# A nanobody against the helical face of a DUF1311 protein

An arginine ends the target chain, the only loop residue in an otherwise helical site of leucines, alanines and charged side chains. The target is a DUF1311 domain-containing protein from *Phyllobacterium salinisoli*, possibly one domain of it. All structures and binding effects here come from computational prediction, and none is measured.

Target sequence: MMRNATVAGLLFLGVMPALAETNNFDCNNALTQAEMDSCASQAYEAADAELNKVYKQVVAAMQAKDKAGPQANGDSGSALEALRQAQRAWISYRDRQCELAGLEARGGTMEPMLVSSCLARLTRSRTKQLKQILLSSER

Starting nanobody: QVQLQESGGGLVQPGGSLRLSCAASGSISSIYLVGWYRQPPGKQREWVATILSEGETGYADSVKGRFAISRDNAKNTVYLQMNDLKPEDTAVYYCNALTDKGLSWGQGTQVTVSS

A model of the two together, with the target as the first chain:
Amino acid sequence: MMRNATVAGLLFLGVMPALAETNNFDCNNALTQAEMDSCASQAYEAADAELNKVYKQVVAAMQAKDKAGPQANGDSGSALEALRQAQRAWISYRDRQCELAGLEARGGTMEPMLVSSCLARLTRSRTKQLKQILLSSER
Amino acid sequence: QVQLQESGGGLVQPGGSLRLSCAASGSISSIYLVGWYRQPPGKQREWVATILSEGETGYADSVKGRFAISRDNAKNTVYLQMNDLKPEDTAVYYCNALTDKGLSWGQGTQVTVSS
């Protein structure tokens, strides 16, 4: 929409989180679509937190590799820069792929669940890939 | 910085076993991983095994099935159990630890496999 928050502030007394509800609701008992959307969002948030933890470790590993190797190597530049570029490309891929996953329910109340579930799955897979880099970082 | 102390090297016959230890001290709260490396006589240092802070492990193909890396968090010590040792395993063995400050290395311990 072209409107830039010129709507009366009444709606936005709900400056409340227009987010999926992220309370620690027991997801074994989710019954409504809103509850299922919230649970998928929580799964993604947990996966994202784990990714960020592992990513910091890979950053440290790539920094150590750059310090040990000659910076004058013109072939690859820095290992850290390669990691950052790979991560940016992966984020673009993840977002596009999970848009596809949401297509079954575009515009419906299930769409956030499908998107968030896809995001969680791809994020867990990426974390596994990053751990493999750590396990072989000195090869 | 973290300090690392290797121990457990020595002379062993082919087919024998040794357990190396890498004891960590100092600023140990942010160790991300510990690795074992070896430098055979006249060769470059090569990777042997790694253990992540979460316990996941990786091994070089040449040692898979013979060597096992493990960790005792209470003692801040990482072990390399080496079984079925071969003359080709003769090397100085080093551990390292990766933290947010970079790599720290131990001093090395000699392993010699000979009749």

Numbering is sequential along each chain, with no antibody scheme applied. Substitutions are always in the binder, and each candidate is built on and compared with the reference, the best design so far.

## CDR1 and CDR2 across the helices

Tyr32Phe + Thr50Lys + Leu52Phe alters three contacts: Tyr32 rests on target Gln57 and Ala60, Thr50 on target Leu135, and Leu52 on target Lys131, Leu134 and Leu135. This candidate is predicted to bind far worse than the reference. It has no reliable pose, though added bulk and charge beside the target leucines are plausible causes.

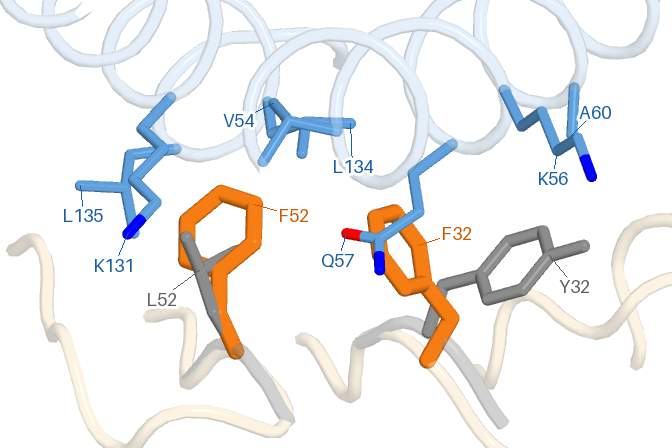
Tyr32Phe and Leu52Phe overlaid on the reference pose near target Gln57, Ala60, Lys131, Leu134 and Leu135, with old side chains gray, new ones orange and target residues blue. The close-ups each come from a single predicted structure, whose polar contacts are dashed; the description keeps to bonds found in a majority of the models.

Tyr32Leu + Asn96Val removes the ring lying on target Gln57 and Ala60, along with a CDR3 asparagine that has no steady contact. The predicted binding outlook is negative. Placement is uncertain, but leucine may cover the helix less well than a flat ring.

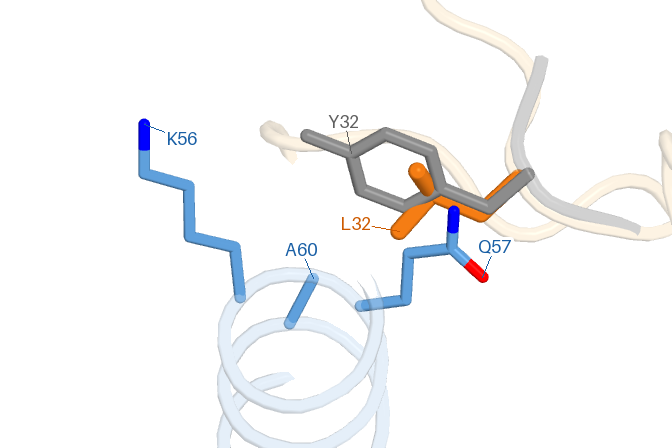
Tyr32Leu overlaid on the reference pose beside target Lys56, Gln57 and Ala60.

Tyr32Ile + Thr50Val replaces the same ring and the threonine against target Leu135. The computed verdict is unfavorable. No dependable pose emerges; since valine is about the size of threonine, the lost ring is again a suspect.

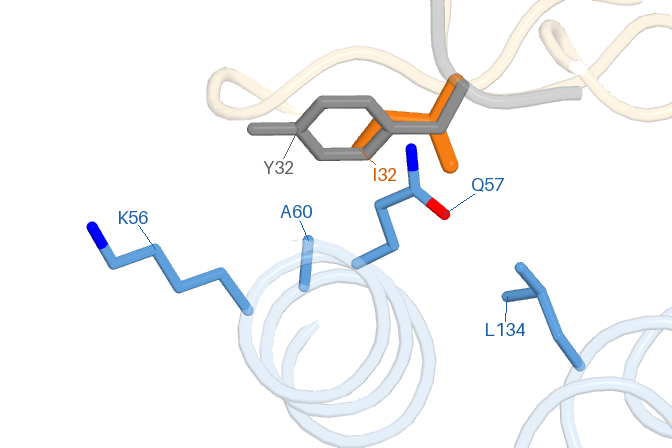
Tyr32Ile near target Lys56, Gln57, Ala60 and Leu134.

Leu33Gln + Thr50Arg + Glu56Asp changes the residues touching target Leu134 and Leu135 and shortens the glutamate salt-bridged to target Lys131. The candidate underperforms the reference by a wide predicted margin. Its pose is unresolved. Arginine may crowd the target leucine, or aspartate may fall short of the lysine.

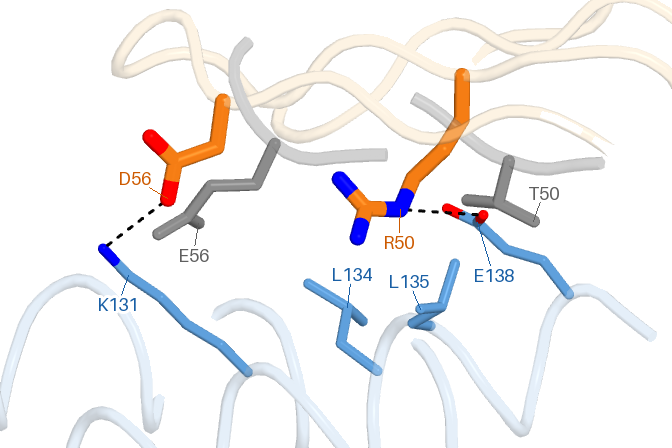
Thr50Arg and Glu56Asp near target Lys131, Leu134, Leu135 and Glu138.

Tyr32Phe + Leu33Arg takes the hydroxyl off the ring on target Gln57 and Ala60 and replaces the leucine against target Leu134. The modelled outlook is strongly positive, and this becomes the reference. Phe32 keeps the ring's contacts, and Arg33 hydrogen-bonds to the backbone of target Leu134, while binder Leu103 leaves target Ala64. Arginine plausibly suits a helix end, where carbonyls lack partners, although the two substitutions are not separated.

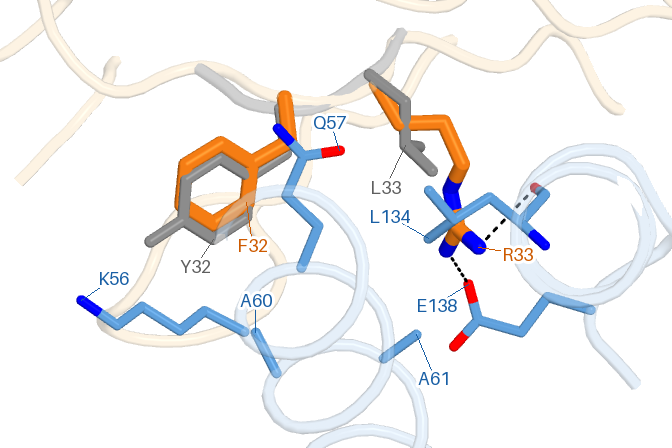
Tyr32Phe and Leu33Arg near target Gln57, Ala60, Leu134 and Glu138.

## Around the target's leucine and alanine pairs

Ser53Glu + Gly58Asp + Leu98Phe changes two residues that graze target Gln57 and Leu135, respectively, and the CDR3 leucine seated on target Ala60 and Ala61. The predicted verdict is strongly unfavorable. No pose is trustworthy, but the ring may be too large, and the acids add charge near an already partly acidic site.

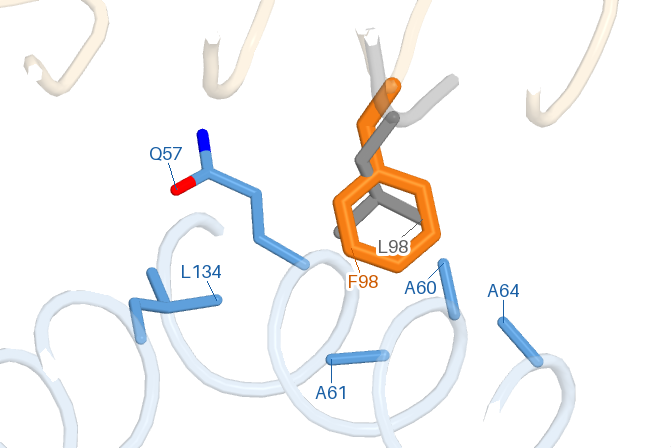
Leu98Phe overlaid on the reference pose near target Gln57, Ala60, Ala61 and Ala64.

Arg33Ile + Thr50Trp replaces the arginine bonded to the backbone of target Leu134 and the threonine on target Leu135. Predicted binding falls far below the reference. The binder finds no settled position. Isoleucine's side chain cannot hydrogen-bond, and tryptophan probably needs more room than position 50 offers.

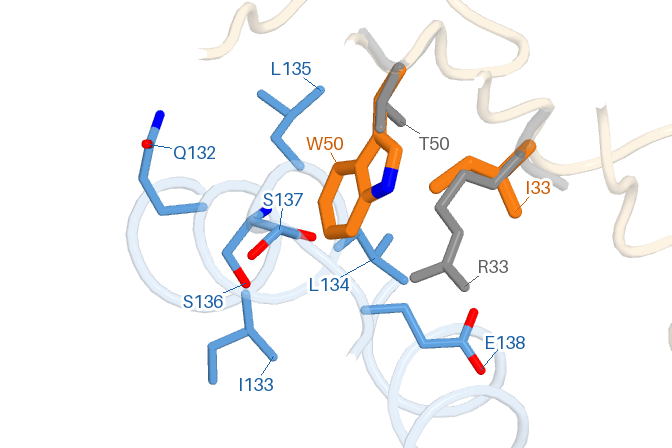
Arg33Ile and Thr50Trp overlaid on the reference pose near target Leu134, Leu135, Ser137 and Glu138.

Leu52Glu + Thr57Met + Thr99Asp changes the leucine spanning target Lys131, Leu134 and Leu135, plus threonines that brush target Leu135 and Ala60, respectively. The computed outlook is strongly negative. With no reliable pose, one can only infer that a carboxylate is a poor partner for two leucines.

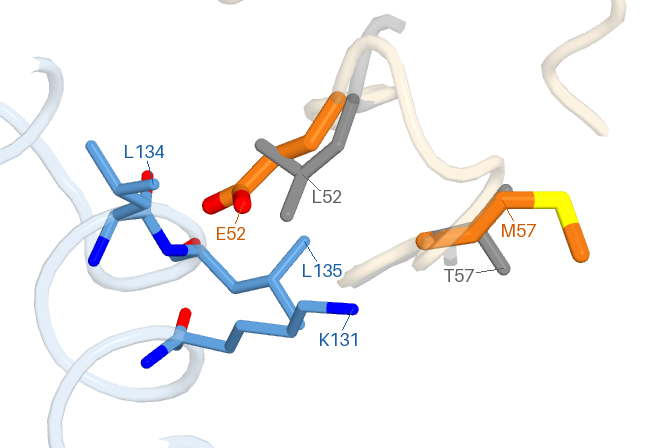
Leu52Glu and Thr57Met overlaid on the reference pose near target Lys131, Leu134 and Leu135.

Thr50Gly + Glu54Gln removes the side chain on target Leu135 and neutralizes a glutamate that pairs with target Lys53 and Lys131 but sits close to target Glu50. The predicted verdict is favorable, and both carry forward. Gly50 hardly reaches the leucine, while Gln54 hydrogen-bonds to target Gln57 and lies against target Lys131.

Binder Arg33 adds packing on target Leu135 and a hydrogen bond to target Ser137. Binder Trp47 leaves that serine and bonds to the backbone of target Leu135. Extra room, relief of charge repulsion, or both may outweigh the lost salt bridges.

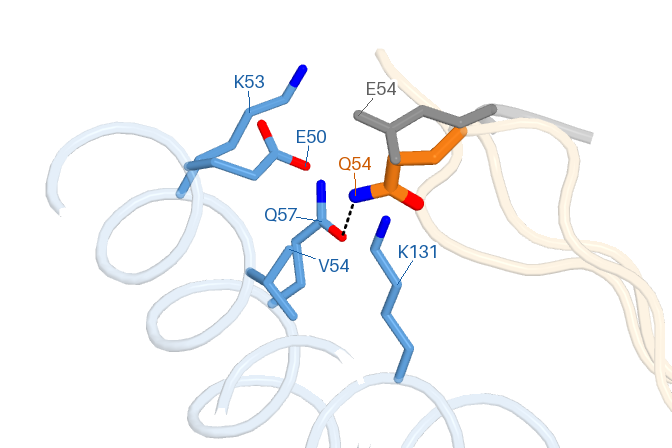
Glu54Gln among target Glu50, Lys53, Gln57 and Lys131.

Leu52Tyr + Gly58Asp replaces the leucine on target Lys131, Leu134 and Leu135 and the glycine skimming target Leu135. This candidate is expected to bind far worse than the reference. Its placement is unclear; the ring, the acid or both may disturb the hydrophobic patch.

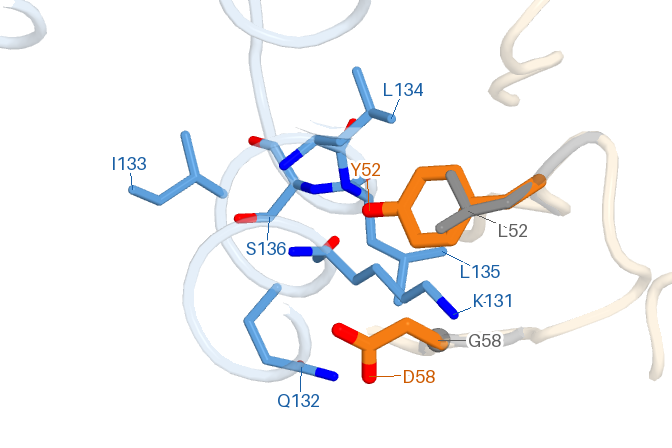
Leu52Tyr and Gly58Asp overlaid on the reference pose near target Lys131, Leu134 and Leu135.

Leu52Tyr + Leu98Val pairs the same substitution with a shorter side chain where Leu98 meets target Ala60 and Ala61. The modelled outlook is strongly negative. Again the pose is unresolved. Every replacement of Leu52 accompanies a large loss, suggesting a close fit, though none is tested alone.

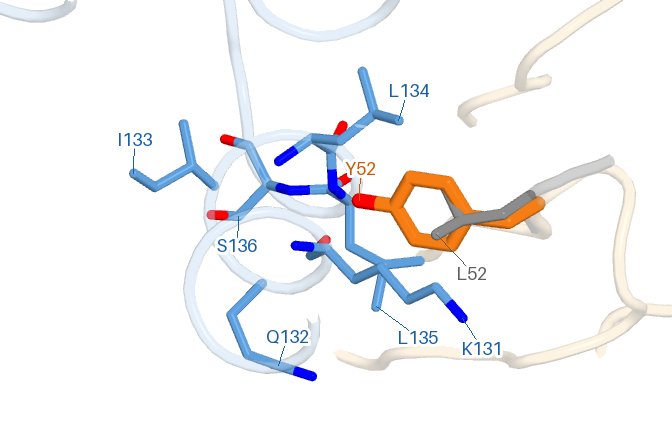
Leu52Tyr overlaid on the reference pose beside target Lys131, Leu134 and Leu135.

## The helix end and the interface rim

Phe32Tyr + Gly58Gln restores the hydroxyl to the ring on target Gln57 and Ala60 and adds a side chain where glycine skims target Leu135. The computed verdict is unfavorable. Tyr32 keeps the same contacts, and Gln58 lies on target Leu135 and hydrogen-bonds to target Gln132. Binder Arg33 gains a salt bridge and binder Tyr37 a hydrogen bond, both to target Glu138, but binder Trp47 loses its hold on target Leu135 and Ser136. These mixed changes do not clearly explain the decline.

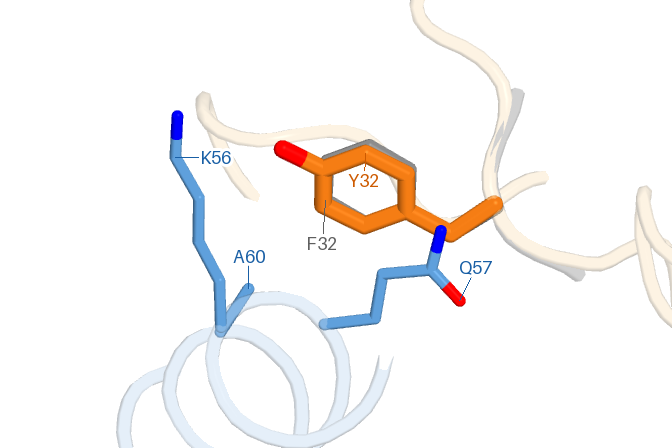
Phe32Tyr beside target Lys56, Gln57 and Ala60.

Gly58Ala + Asn96Gln + Asp100Ser changes that glycine by target Leu135 and two CDR3 residues without steady contacts. The candidate is predicted to outperform the reference and replaces it. Ala58 rests on target Leu135, while Gln96 and Ser100 only graze target Glu138 and Ala60, respectively.

Binder Arg33 and Trp47 shift from target Leu135 to target Glu138, forming a salt bridge and a hydrogen bond, respectively. A similar arginine bridge appears in the previous candidate, so it is not sufficient by itself. The small methyl group or the removal of an acid may help, but neither is isolated.

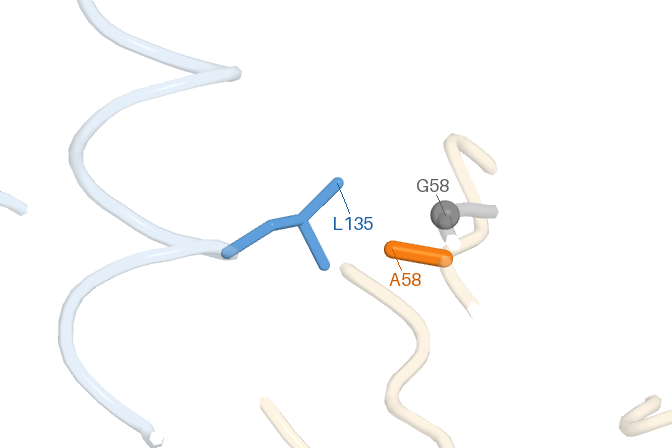
Gly58Ala beside target Leu135.

Thr57Asn + Leu98Tyr changes a marginal contact with target Leu135 and the leucine on target Ala60 and Ala61. The predicted outlook is strongly negative. No dependable pose results. With phenylalanine, valine and tyrosine all appearing in much poorer candidates, position 98 seems to prefer leucine's size and shape.

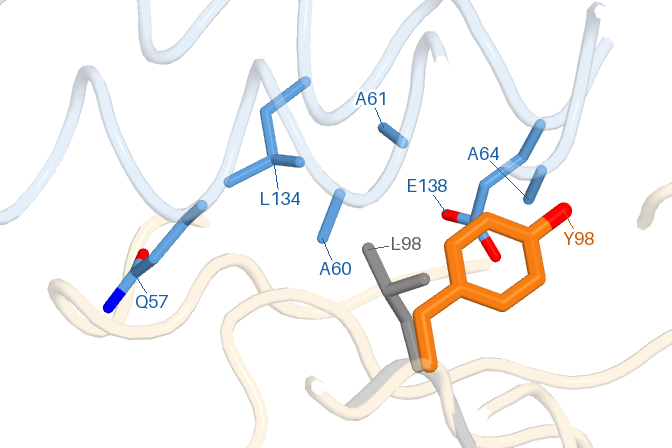
Leu98Tyr overlaid on the reference pose near target Gln57, Ala60, Ala61 and Ala64.

Arg33Leu + Ile51Met replaces the arginine linking the target's Leu134 backbone, Ser137 and Glu138, and an isoleucine at the fringe of target Leu135. The modelled verdict is strongly unfavorable. Leu33 only brushes the two target leucines, and Met51 stays peripheral. Binder Trp47 loses its bond to target Glu138, and binder Gln54 loses target Gln57 and Lys131. The arginine's polar network probably steadies the wider interface.

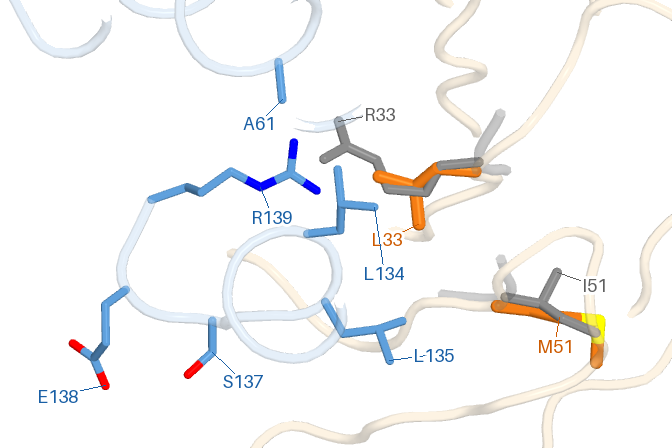
Arg33Leu and Ile51Met near target Leu134, Leu135, Ser137 and Glu138.

Ser53Asn + Ser100Tyr enlarges two serines that lightly touch target Gln57 and Ala60, respectively. This candidate underperforms the reference in predicted binding. Asn53 remains marginal, Tyr100 lies against target Lys56 and Gln57, and binder Phe32 gains target Leu134, but binder Leu98 loses target Ala60. The new ring may nudge CDR3 off its seat.

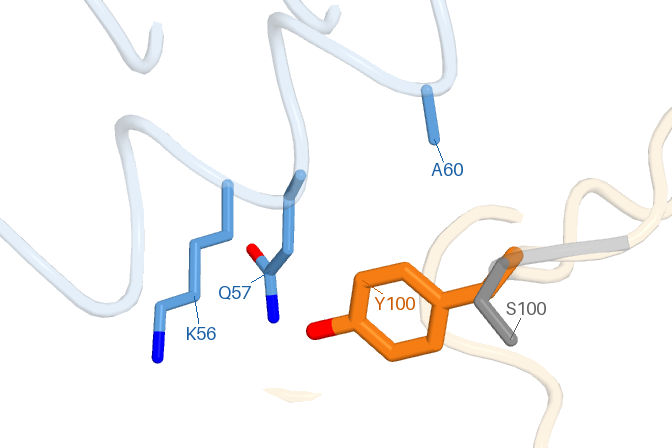
Ser100Tyr beside target Lys56, Gln57 and Ala60.

## What this target wants

The best design carries Tyr32Phe + Leu33Arg + Thr50Gly + Glu54Gln + Gly58Ala + Asn96Gln + Asp100Ser. It is predicted to bind far better than the start, with moderate confidence in the interface.

Final nanobody: QVQLQESGGGLVQPGGSLRLSCAASGSISSIFRVGWYRQPPGKQREWVAGILSQGETAYADSVKGRFAISRDNAKNTVYLQMNDLKPEDTAVYYCQALTSKGLSWGQGTQVTVSS

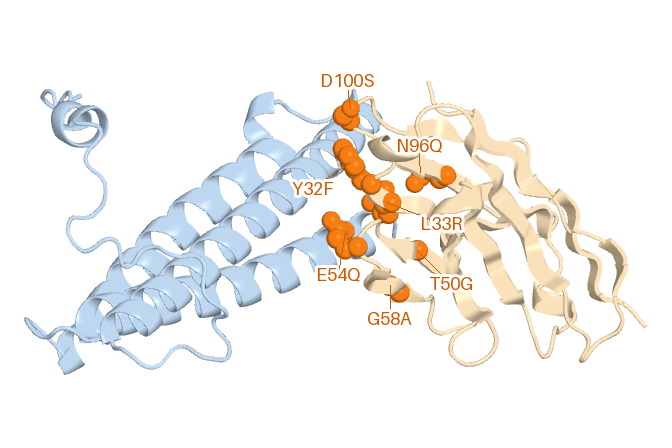
The whole final complex, with the target pale blue, the binder pale orange and side chains that differ from the start as orange spheres.

The predictions favor closely fitted hydrophobic side chains across the helices: binder Phe32 on target Gln57 and Ala60, Leu52 on target Lys131, Leu134 and Leu135, and Leu98 on target Ala60 and Ala61, with Leu103 on target Ala64. Around target Leu135, they favor small residues, glycine at binder position 50 and alanine at 58.

At the helix end, they favor binder Arg33, which reaches the target's Leu134 backbone, Ser137 and Glu138. Framework Tyr37 and Trp47 also engage target Glu138, and Trp47 covers target Arg139. Neutral binder Gln54 suits the mixed charges near target Lys131, which binder Glu56 also touches.

The predictions disfavor aliphatic residues at binder positions 32 and 33, bulk or positive charge at 50, aspartate at 58, and the tested replacements of Leu52 and Leu98. Because every candidate combines substitutions, each single-position preference remains an inference.